# A nanobody against an HscB homolog

How does a binder cover a surface where oily and charged groups sit side by side? That is the problem posed by this mostly helical site on a co-chaperone HscB homolog from a Saprospiraceae bacterium. Its leucines and phenylalanines tend to avoid water, while the polar groups among them need partners if they are buried. All structures and binding effects here are model predictions, and experiments might show something different.

The target sequence: MNYFELFEIPVSFELDTVELKRKYYVLSKTFHPDRFTLKSETEQLLALNQSTEINKAYRTLKERQSRIRYILELKGVIFVEGQEKVPQDFLMEMMEINESLMELKLDPEPSSIRRIEKQIEEIETSLGKEISAVMELIDLDNPDESKLELVKIYYLKTKYLQRLRENLFN

The starting nanobody: EVQLVESGGGLVQAGESLRLSCAASGSSDIILIMGWYRQPPGKQREGVAAISIFGTTEYAESVKGRFAISKANAKNTVYLQMNSLRPEDTAVYYCKVIGFNGDYWGQGTQVTVSS

The two are predicted to dock like this:
């Protein structure tokens, strides 16, 4: 049973996070450990394991990046940890931001932080706009492998940008 | 109320198998967990196996690898496949359902394993 089936929602890159949260609260209350304190050890352990899975499913589906990765893996896209890299042309586009981050660490100026943050946001918005059209064309019941690869590249780029943003605030 | 009908108990030799079934009927509650307890002669009732509506299973340590719980959602039916039976498995076996509004018990079925 996958996480979308657990919440009784269709597999989709876009979802109603308000409705997801509502379904999460219903399931979380239903299997809450307090309801099982007087049950058998087997039933208590089962409720705990089910509650843990519900929480993991919610955390995975509520966040866009983890939701996208989960869908890609569900549809057979493979991630080899430590070997997945963004395209070289994207890295070249990021050189200016990386140089600005290095300069900021030597001279932390608030206006420079805001400027770099805005550059990252603009790139994230542009990438999101591009992939949205691709995502709308994917039939997730019979997905085009080349379109799934485009979504994978998008995911990798957003992870890279998130790491840059983390460096900005450290 | 939920009504529970158990079947499949009986007398068998050590090393043989039995399959218990329990059908839940009635629509007064939402079924969350179905499972099996047993009460050996002169001992307290103990949990054996349980399955959630999502198919998550747990077993008592004494039956792991020998017993398998499964369900048929369309029939609200739970099964207990008991393999490699031992004299120590001799007990009255009870179907149990945990509903949203309360717990429900079957009347029990006798399982006797002779050496």
């Amino acid at each position: 049973m996958n996480y979308f089936e657990l919440f009784e929602i269709p597999v989709s890159f876009e979802l109603d996070t308000v409705e997801l949260k509502r379904k999460y609260y219903v399931l979380s209350k239903t299997f809450h450990p307090d309801r099982f304190t007087l049950k058998s050890e087997t039933e208590q352990l089962l409720a705990l394991n089910q509650s843990t899975e519900i929480n993991k499913a919610y955390r995975t589906l509520k966040e866009r990046q983890s939701r996208i990765r989960y869908i890609l893996e569900l549809k057979g896209v493979i991630f080899v940890e430590g070997q997945e890299k963004v395209p070289q042309d994207f890295l070249m586009e990021m050189m200016e931001i990386n140089e600005s981050l290095m300069e900021l660490k030597l001279d932390p100026e608030p206006s420079s932080i805001r400027r770099i943050e805005k550059q990252i946001e603009e790139i994230e918005t542009s990438l999101g706009k591009e992939i949205s059209a691709v995502m709308e064309l994917i039939d997730l019941d019979n997905p085009d492998e080349s379109k799934l690869e485009l979504v994978k590249i998008y995911y990798l780029k957003t992870k890279y940008l998130q790491r840059l943003r983390e460096n900005l605030f450290n | 109320e939920v009504q529970l009908v158990e079947s499949g108990g009986g007398l068998v030799q050590a090393g043989e198998s039995l399959r218990l079934s329990c059908a839940a009927s009635g629509s007064s509650d939402i079924i969350l967990i179905m499972g099996w307890y047993r009460q050996p002669p002169g001992k307290q009732r103990e949990g054996v196996a349980a399955i959630s509506i999502f198919g998550t299973t747990e077993y008592a340590e004494s039956v792991k690898g020998r017993f398998a719980i499964s369900k048929a959602n369309a029939k609200n039916t739970v099964y207990l496949q008991m393999n490699s039976l031992r004299p120590e498995d001799t007990a009255v076996y009870y179907c149990k359902v945990i509903g949203f509004n309360g717990d429900y018990w079957g009347q029990g079925t006798q399982v006797t394993v002779s050496s």

Residues are numbered sequentially along each chain, with no antibody scheme. Every edit is to the binder, and each step is compared with the current lead, the best design so far.

## F54I

We begin with F54I, which is predicted to be very harmful. In CDR2, the binder's Phe54 lies against the target's Met1, Leu27, Phe31 and Gln50. With isoleucine, no reliable binding arrangement emerges. Both side chains are hydrophobic, so shape is the likely issue: isoleucine is shorter and branches right beside the backbone.

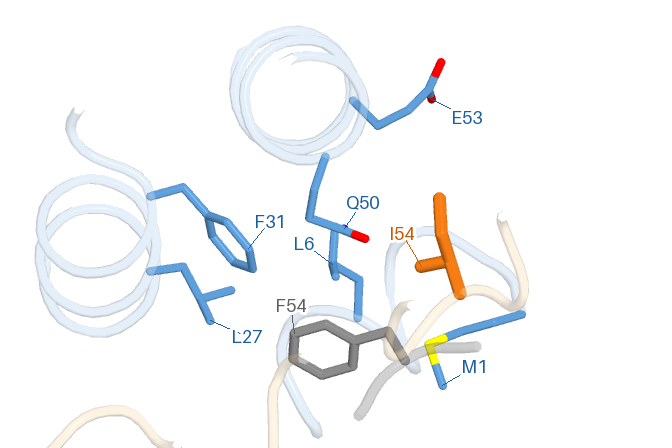
F54I near the target's Met1, Leu27, Phe31 and Gln50, with the old side chain gray, the new one orange and target residues blue. Each close-up shows one of several predicted models, with close polar atoms joined by dashes; the description keeps to bonds found in a majority of the models.

## I33L+F54N+E58Q

With I33L+F54N+E58Q, the modelled interface deteriorates sharply. The binder's Ile33, in CDR1, normally meets the target's Phe36 and Leu46, while Glu58, in CDR2, rests against Thr42, Leu45 and Leu46 and hydrogen-bonds to Asn49. The variant has no dependable placement. Putting polar asparagine into Phe54's oily surroundings is a plausible cause, but the edits cannot be separated.

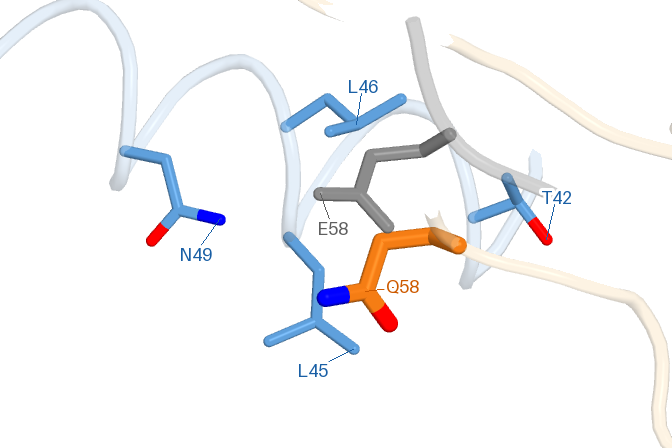
E58Q beside the target's Thr42, Leu45, Leu46 and Asn49.

## L32Y+Y59D+D103N

Next, L32Y+Y59D+D103N ranks far worse. In the current lead, Leu32 touches the target's Thr30, Tyr59 grazes Thr42, and Asp103 in CDR3 forms a salt bridge with Lys39. Asparagine cannot keep that charge pairing, and tyrosine may crowd position 32. With the complex now uncertain, both remain guesses.

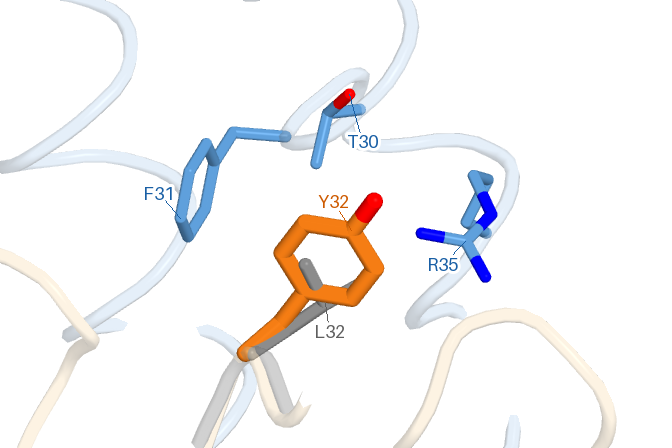
L32Y laid onto the earlier design's pose, near the target's Thr30, Phe31 and Arg35.

## T57I

T57I is predicted to be helpful, and it becomes the current lead. The binder's Thr57 only brushes the target's Leu46, and isoleucine makes no lasting contact at all. The contacts do not explain this gain.

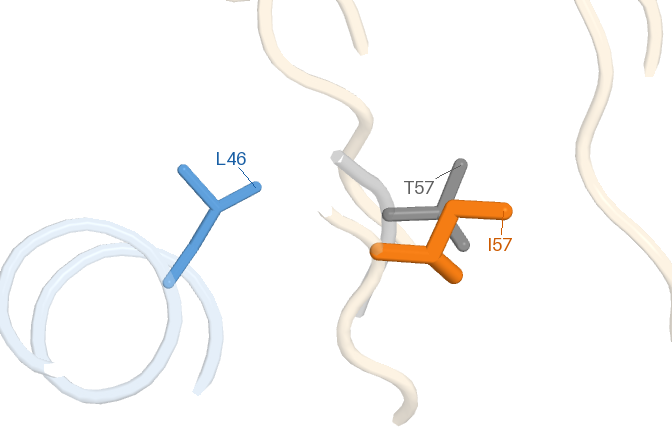
T57I with the target's Leu46.

## A50Q

The calculation strongly disfavors A50Q. The binder's Ala50 sits just within reach of the target's Thr42, Glu43 and Leu46, and with glutamine there, the model cannot place the binder convincingly. Light contact need not mean spare room: the space may suit a methyl group and little more.

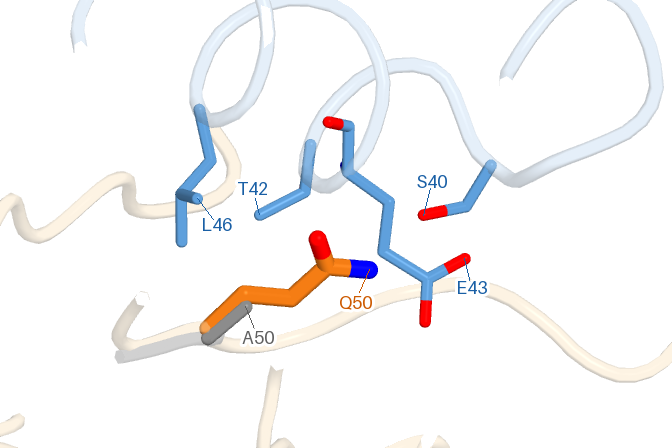
A50Q laid onto the earlier design's pose, near the target's Ser40, Thr42, Glu43 and Leu46.

## I53L+F54L+I98L

I53L+F54L+I98L is predicted to be strongly deleterious. The binder's Ile53 skims the target's Met1 and Phe31, Phe54 now also reaches Leu6, and Ile98 in CDR3 lies against Phe36, Lys39 and Glu43. All the replacements are hydrophobic, yet no trustworthy complex results. Their combined change in shape may be too much, though we cannot blame any one leucine.

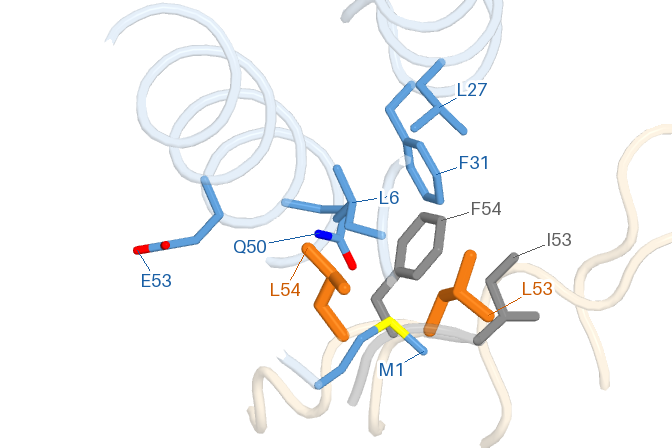
F54L and I53L near the target's Met1, Leu6, Leu27, Phe31 and Gln50.

## S28D

S28D is predicted to be neutral, so the current lead stays. Neither serine nor aspartate at this CDR1 position keeps contact with the target, which probably explains why the added charge matters little.

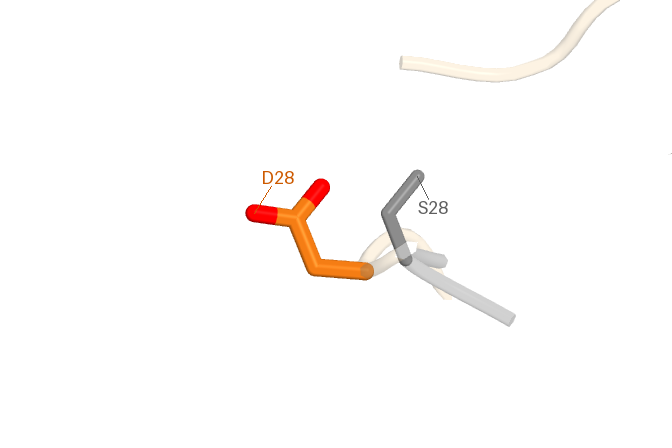
S28D, with no target residue close enough to be drawn.

## F54G+E58I+I98V

F54G+E58I+I98V ranks much worse, and its placement is unresolved. Glycine removes the binder's ring from the patch around the target's Leu27 and Phe31. Isoleucine cannot supply Glu58's hydrogen bond to Asn49, and valine shortens the side chain facing Phe36. Any of these losses could contribute.

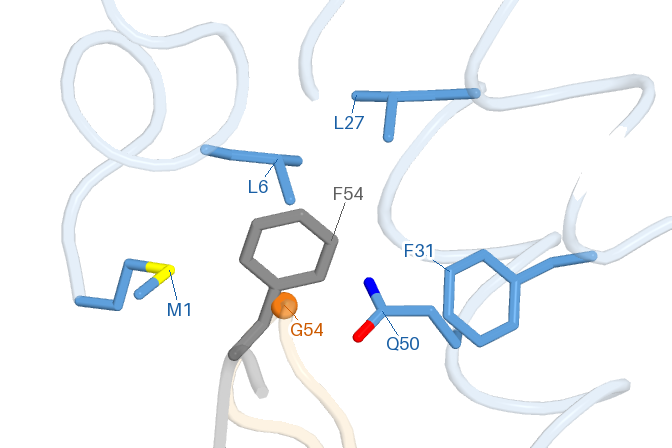
F54G beside the target's Met1, Leu6, Leu27, Phe31 and Gln50.

## E58K

Under E58K alone, the modelled interface deteriorates severely, leaving no credible arrangement. The binder's glutamate runs along the target's Thr42, Leu45 and Leu46 and accepts a hydrogen bond from Asn49. Lysine is longer, oppositely charged, and unable to accept that bond. We can infer that glutamate suits this spot, but not which of its properties matters most.

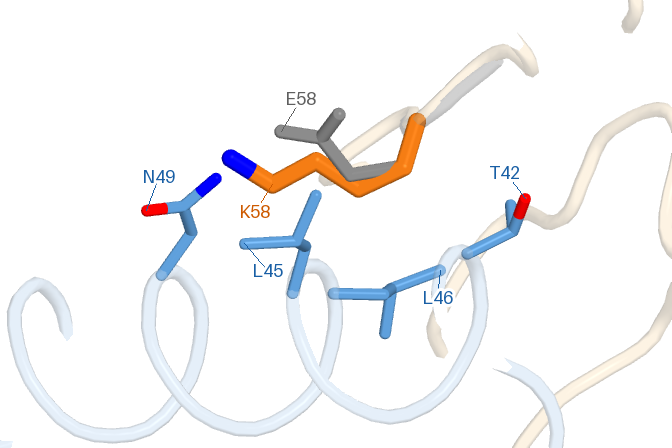
E58K laid onto the earlier design's pose, near the target's Thr42, Leu45, Leu46 and Asn49.

## T56Y+E58H

T56Y+E58H is heavily disfavored by the calculation. The binder's Thr56, in CDR2, touches the target's Asn49 and hydrogen-bonds to Gln50, next to where Glu58 engages Asn49. Rigid rings at both positions may fit this stretch of helix poorly, although the variant's structure is too uncertain to tell.

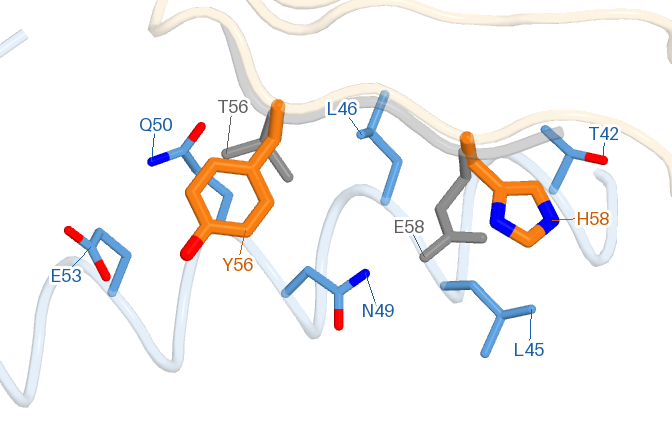
T56Y and E58H near the target's Leu45, Leu46, Asn49, Gln50 and Glu53.

## L32V+I98F

L32V+I98F is predicted to be harmful. The binder's Val32 keeps leucine's contacts with the target's Thr30 and Phe31. Phe98 still meets Phe36 and Lys39, but trades Glu43 for Arg35. Elsewhere, the binder's Ser52 gains Phe31 and Thr56 gains Leu46, while its Lys96 comes close to the similarly charged Lys39. The larger ring may unsettle CDR3, but its effect is not isolated.

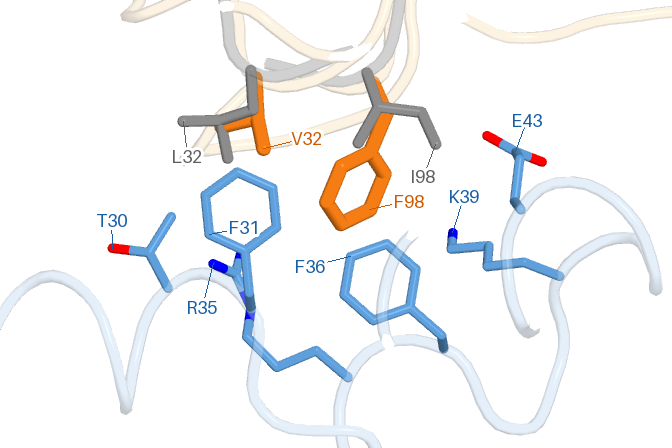
I98F and L32V among the target's Thr30, Phe31, Arg35, Phe36, Lys39 and Glu43.

## T56M+F100Q

With T56M+F100Q, the modelled interface improves, and both edits are carried forward. The binder's Met56 gives up threonine's hydrogen bond to the target's Gln50, but stretches across Leu46, Asn49, Gln50 and Glu53. In CDR3, Phe100 makes a backbone hydrogen bond to Arg35, whereas Gln100 only grazes Thr30 and Arg35. Methionine's flexible reach is an attractive explanation, though the credit belongs to the pair.

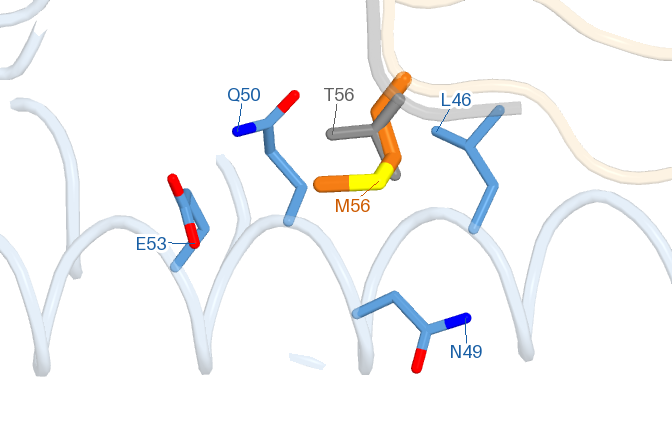
T56M alongside the target's Leu46, Asn49, Gln50 and Glu53.

## S28D+L32V+I57S

S28D+L32V+I57S is predicted to be beneficial, and the whole set enters the current lead. The edited positions show little change: Asp28 stays clear of the target, Val32 still meets its Thr30 and Phe31, and Ser57 lightly touches Leu46. Elsewhere, however, the binder's Ile33 and Ser52 gain contact with Phe31, and Phe54 with Leu6. Perhaps the loops settle more closely. Since Val32 also appeared in a disfavored pair, its value remains uncertain.

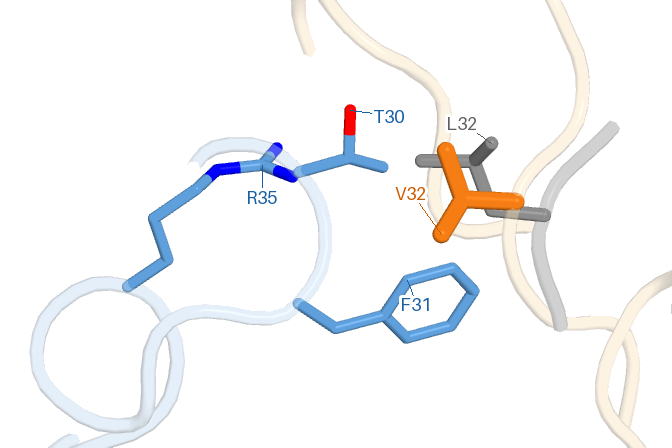
L32V near the target's Thr30, Phe31 and Arg35.

## F54L+I98N

F54L+I98N is predicted to be harmless, ranking about level with the current lead, and is not kept. The binder's Leu54 retains the target's Leu27, Phe31 and Gln50 but loses Met1 and Leu6. Asn98 keeps Phe36, drops Lys39 and hydrogen-bonds to Glu43. The binder's Ile33 also loses Phe31, and Gln100 loses a hydrogen bond it has by now formed with Thr30.

The new bond to Glu43 may offset these losses. In this setting, at least, position 54 need not be aromatic, nor position 98 hydrophobic.

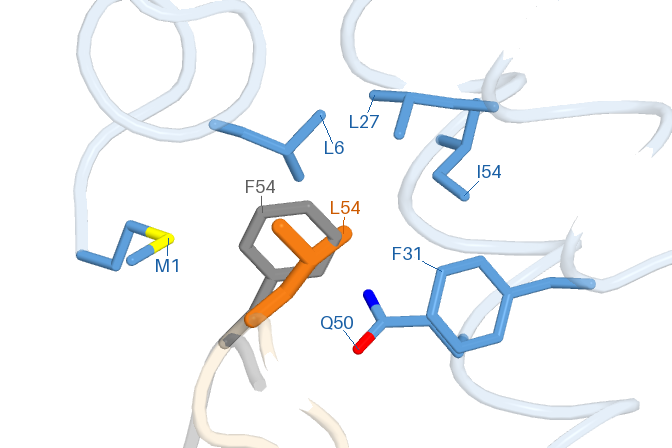
F54L near the target's Met1, Leu6, Leu27, Phe31 and Gln50.

## I33L+I53Y

I33L+I53Y ranks worse. The binder's Leu33 keeps the target's Phe36 and Leu46 but exchanges Phe31 for Glu43, a less natural neighbor for a hydrocarbon. Tyr53 loses isoleucine's faint touch on Phe31. Both edits withdraw from the same ring, which may account for the decline.

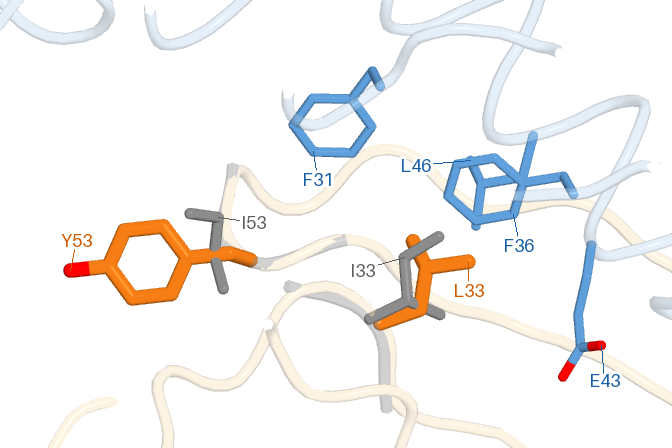
I33L and I53Y near the target's Phe31, Phe36, Glu43 and Leu46.

## S57Y

The calculation is essentially indifferent to S57Y, and serine stays. Despite its size, the binder's tyrosine only skims the target's Leu46, as serine does, suggesting that this side chain points largely away from the interface.

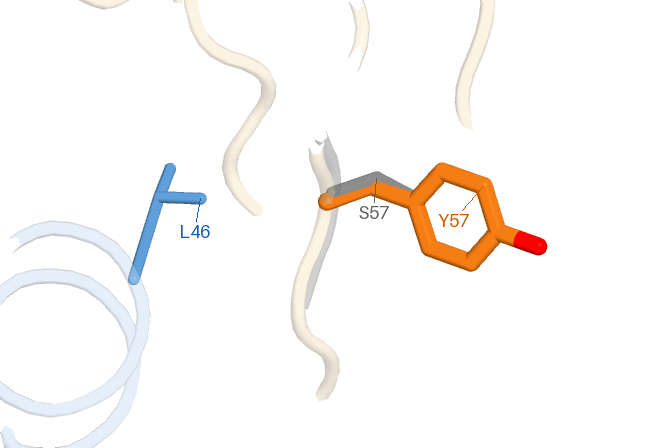
S57Y with the target's Leu46.

## What this target wants

The best design overall carries S28D+L32V+T56M+T57S+F100Q. It ranks far better than the start, and its interface is predicted with confidence.

Its sequence: EVQLVESGGGLVQAGESLRLSCAASGSDDIIVIMGWYRQPPGKQREGVAAISIFGMSEYAESVKGRFAISKANAKNTVYLQMNSLRPEDTAVYYCKVIGQNGDYWGQGTQVTVSS

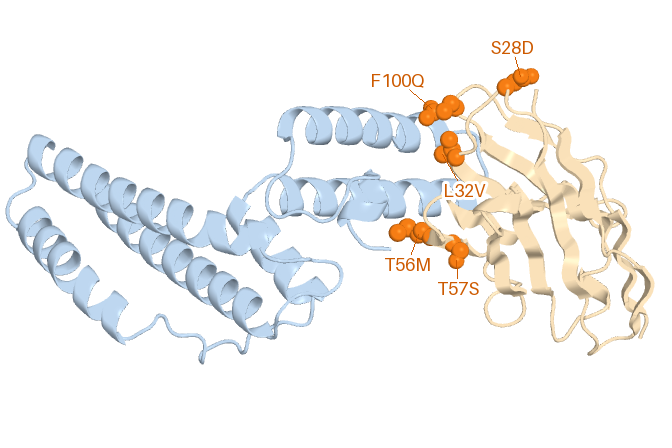
The final complex, with the target pale blue, the binder pale orange and side chains that differ from the start as orange spheres.

The predictions favor well-shaped hydrophobic side chains over the target's oily patches. The binder's Phe54 covers Met1, Leu6, Leu27 and Phe31, its Ile33 spans Phe31, Phe36 and Leu46, and its Ile98 meets Phe36. Flexible Met56 and compact Val32 extend that coverage, though each arrived with other edits.

Around these, the favored design supplies polar partners. The binder's Glu58 hydrogen-bonds to the target's Asn49, Ser52 to Gln50, and framework Tyr37 to Glu43 and the backbone of Ser40. In CDR3, Gln100 bonds to Thr30, the backbone at Gly99 and Gln100 engages Arg35, and salt bridges join Lys96 to Glu43 and Asp103 to Lys39. Several of these binder positions are never varied, so their importance is inferred from the structure.

The clearest things to avoid, according to the predictions, are isoleucine at 54, lysine at 58 and glutamine in place of the small Ala50. Leucine at 33 and phenylalanine at 98 are suspect, but only from combined edits. Positions 28 and 57 appear to leave the most freedom.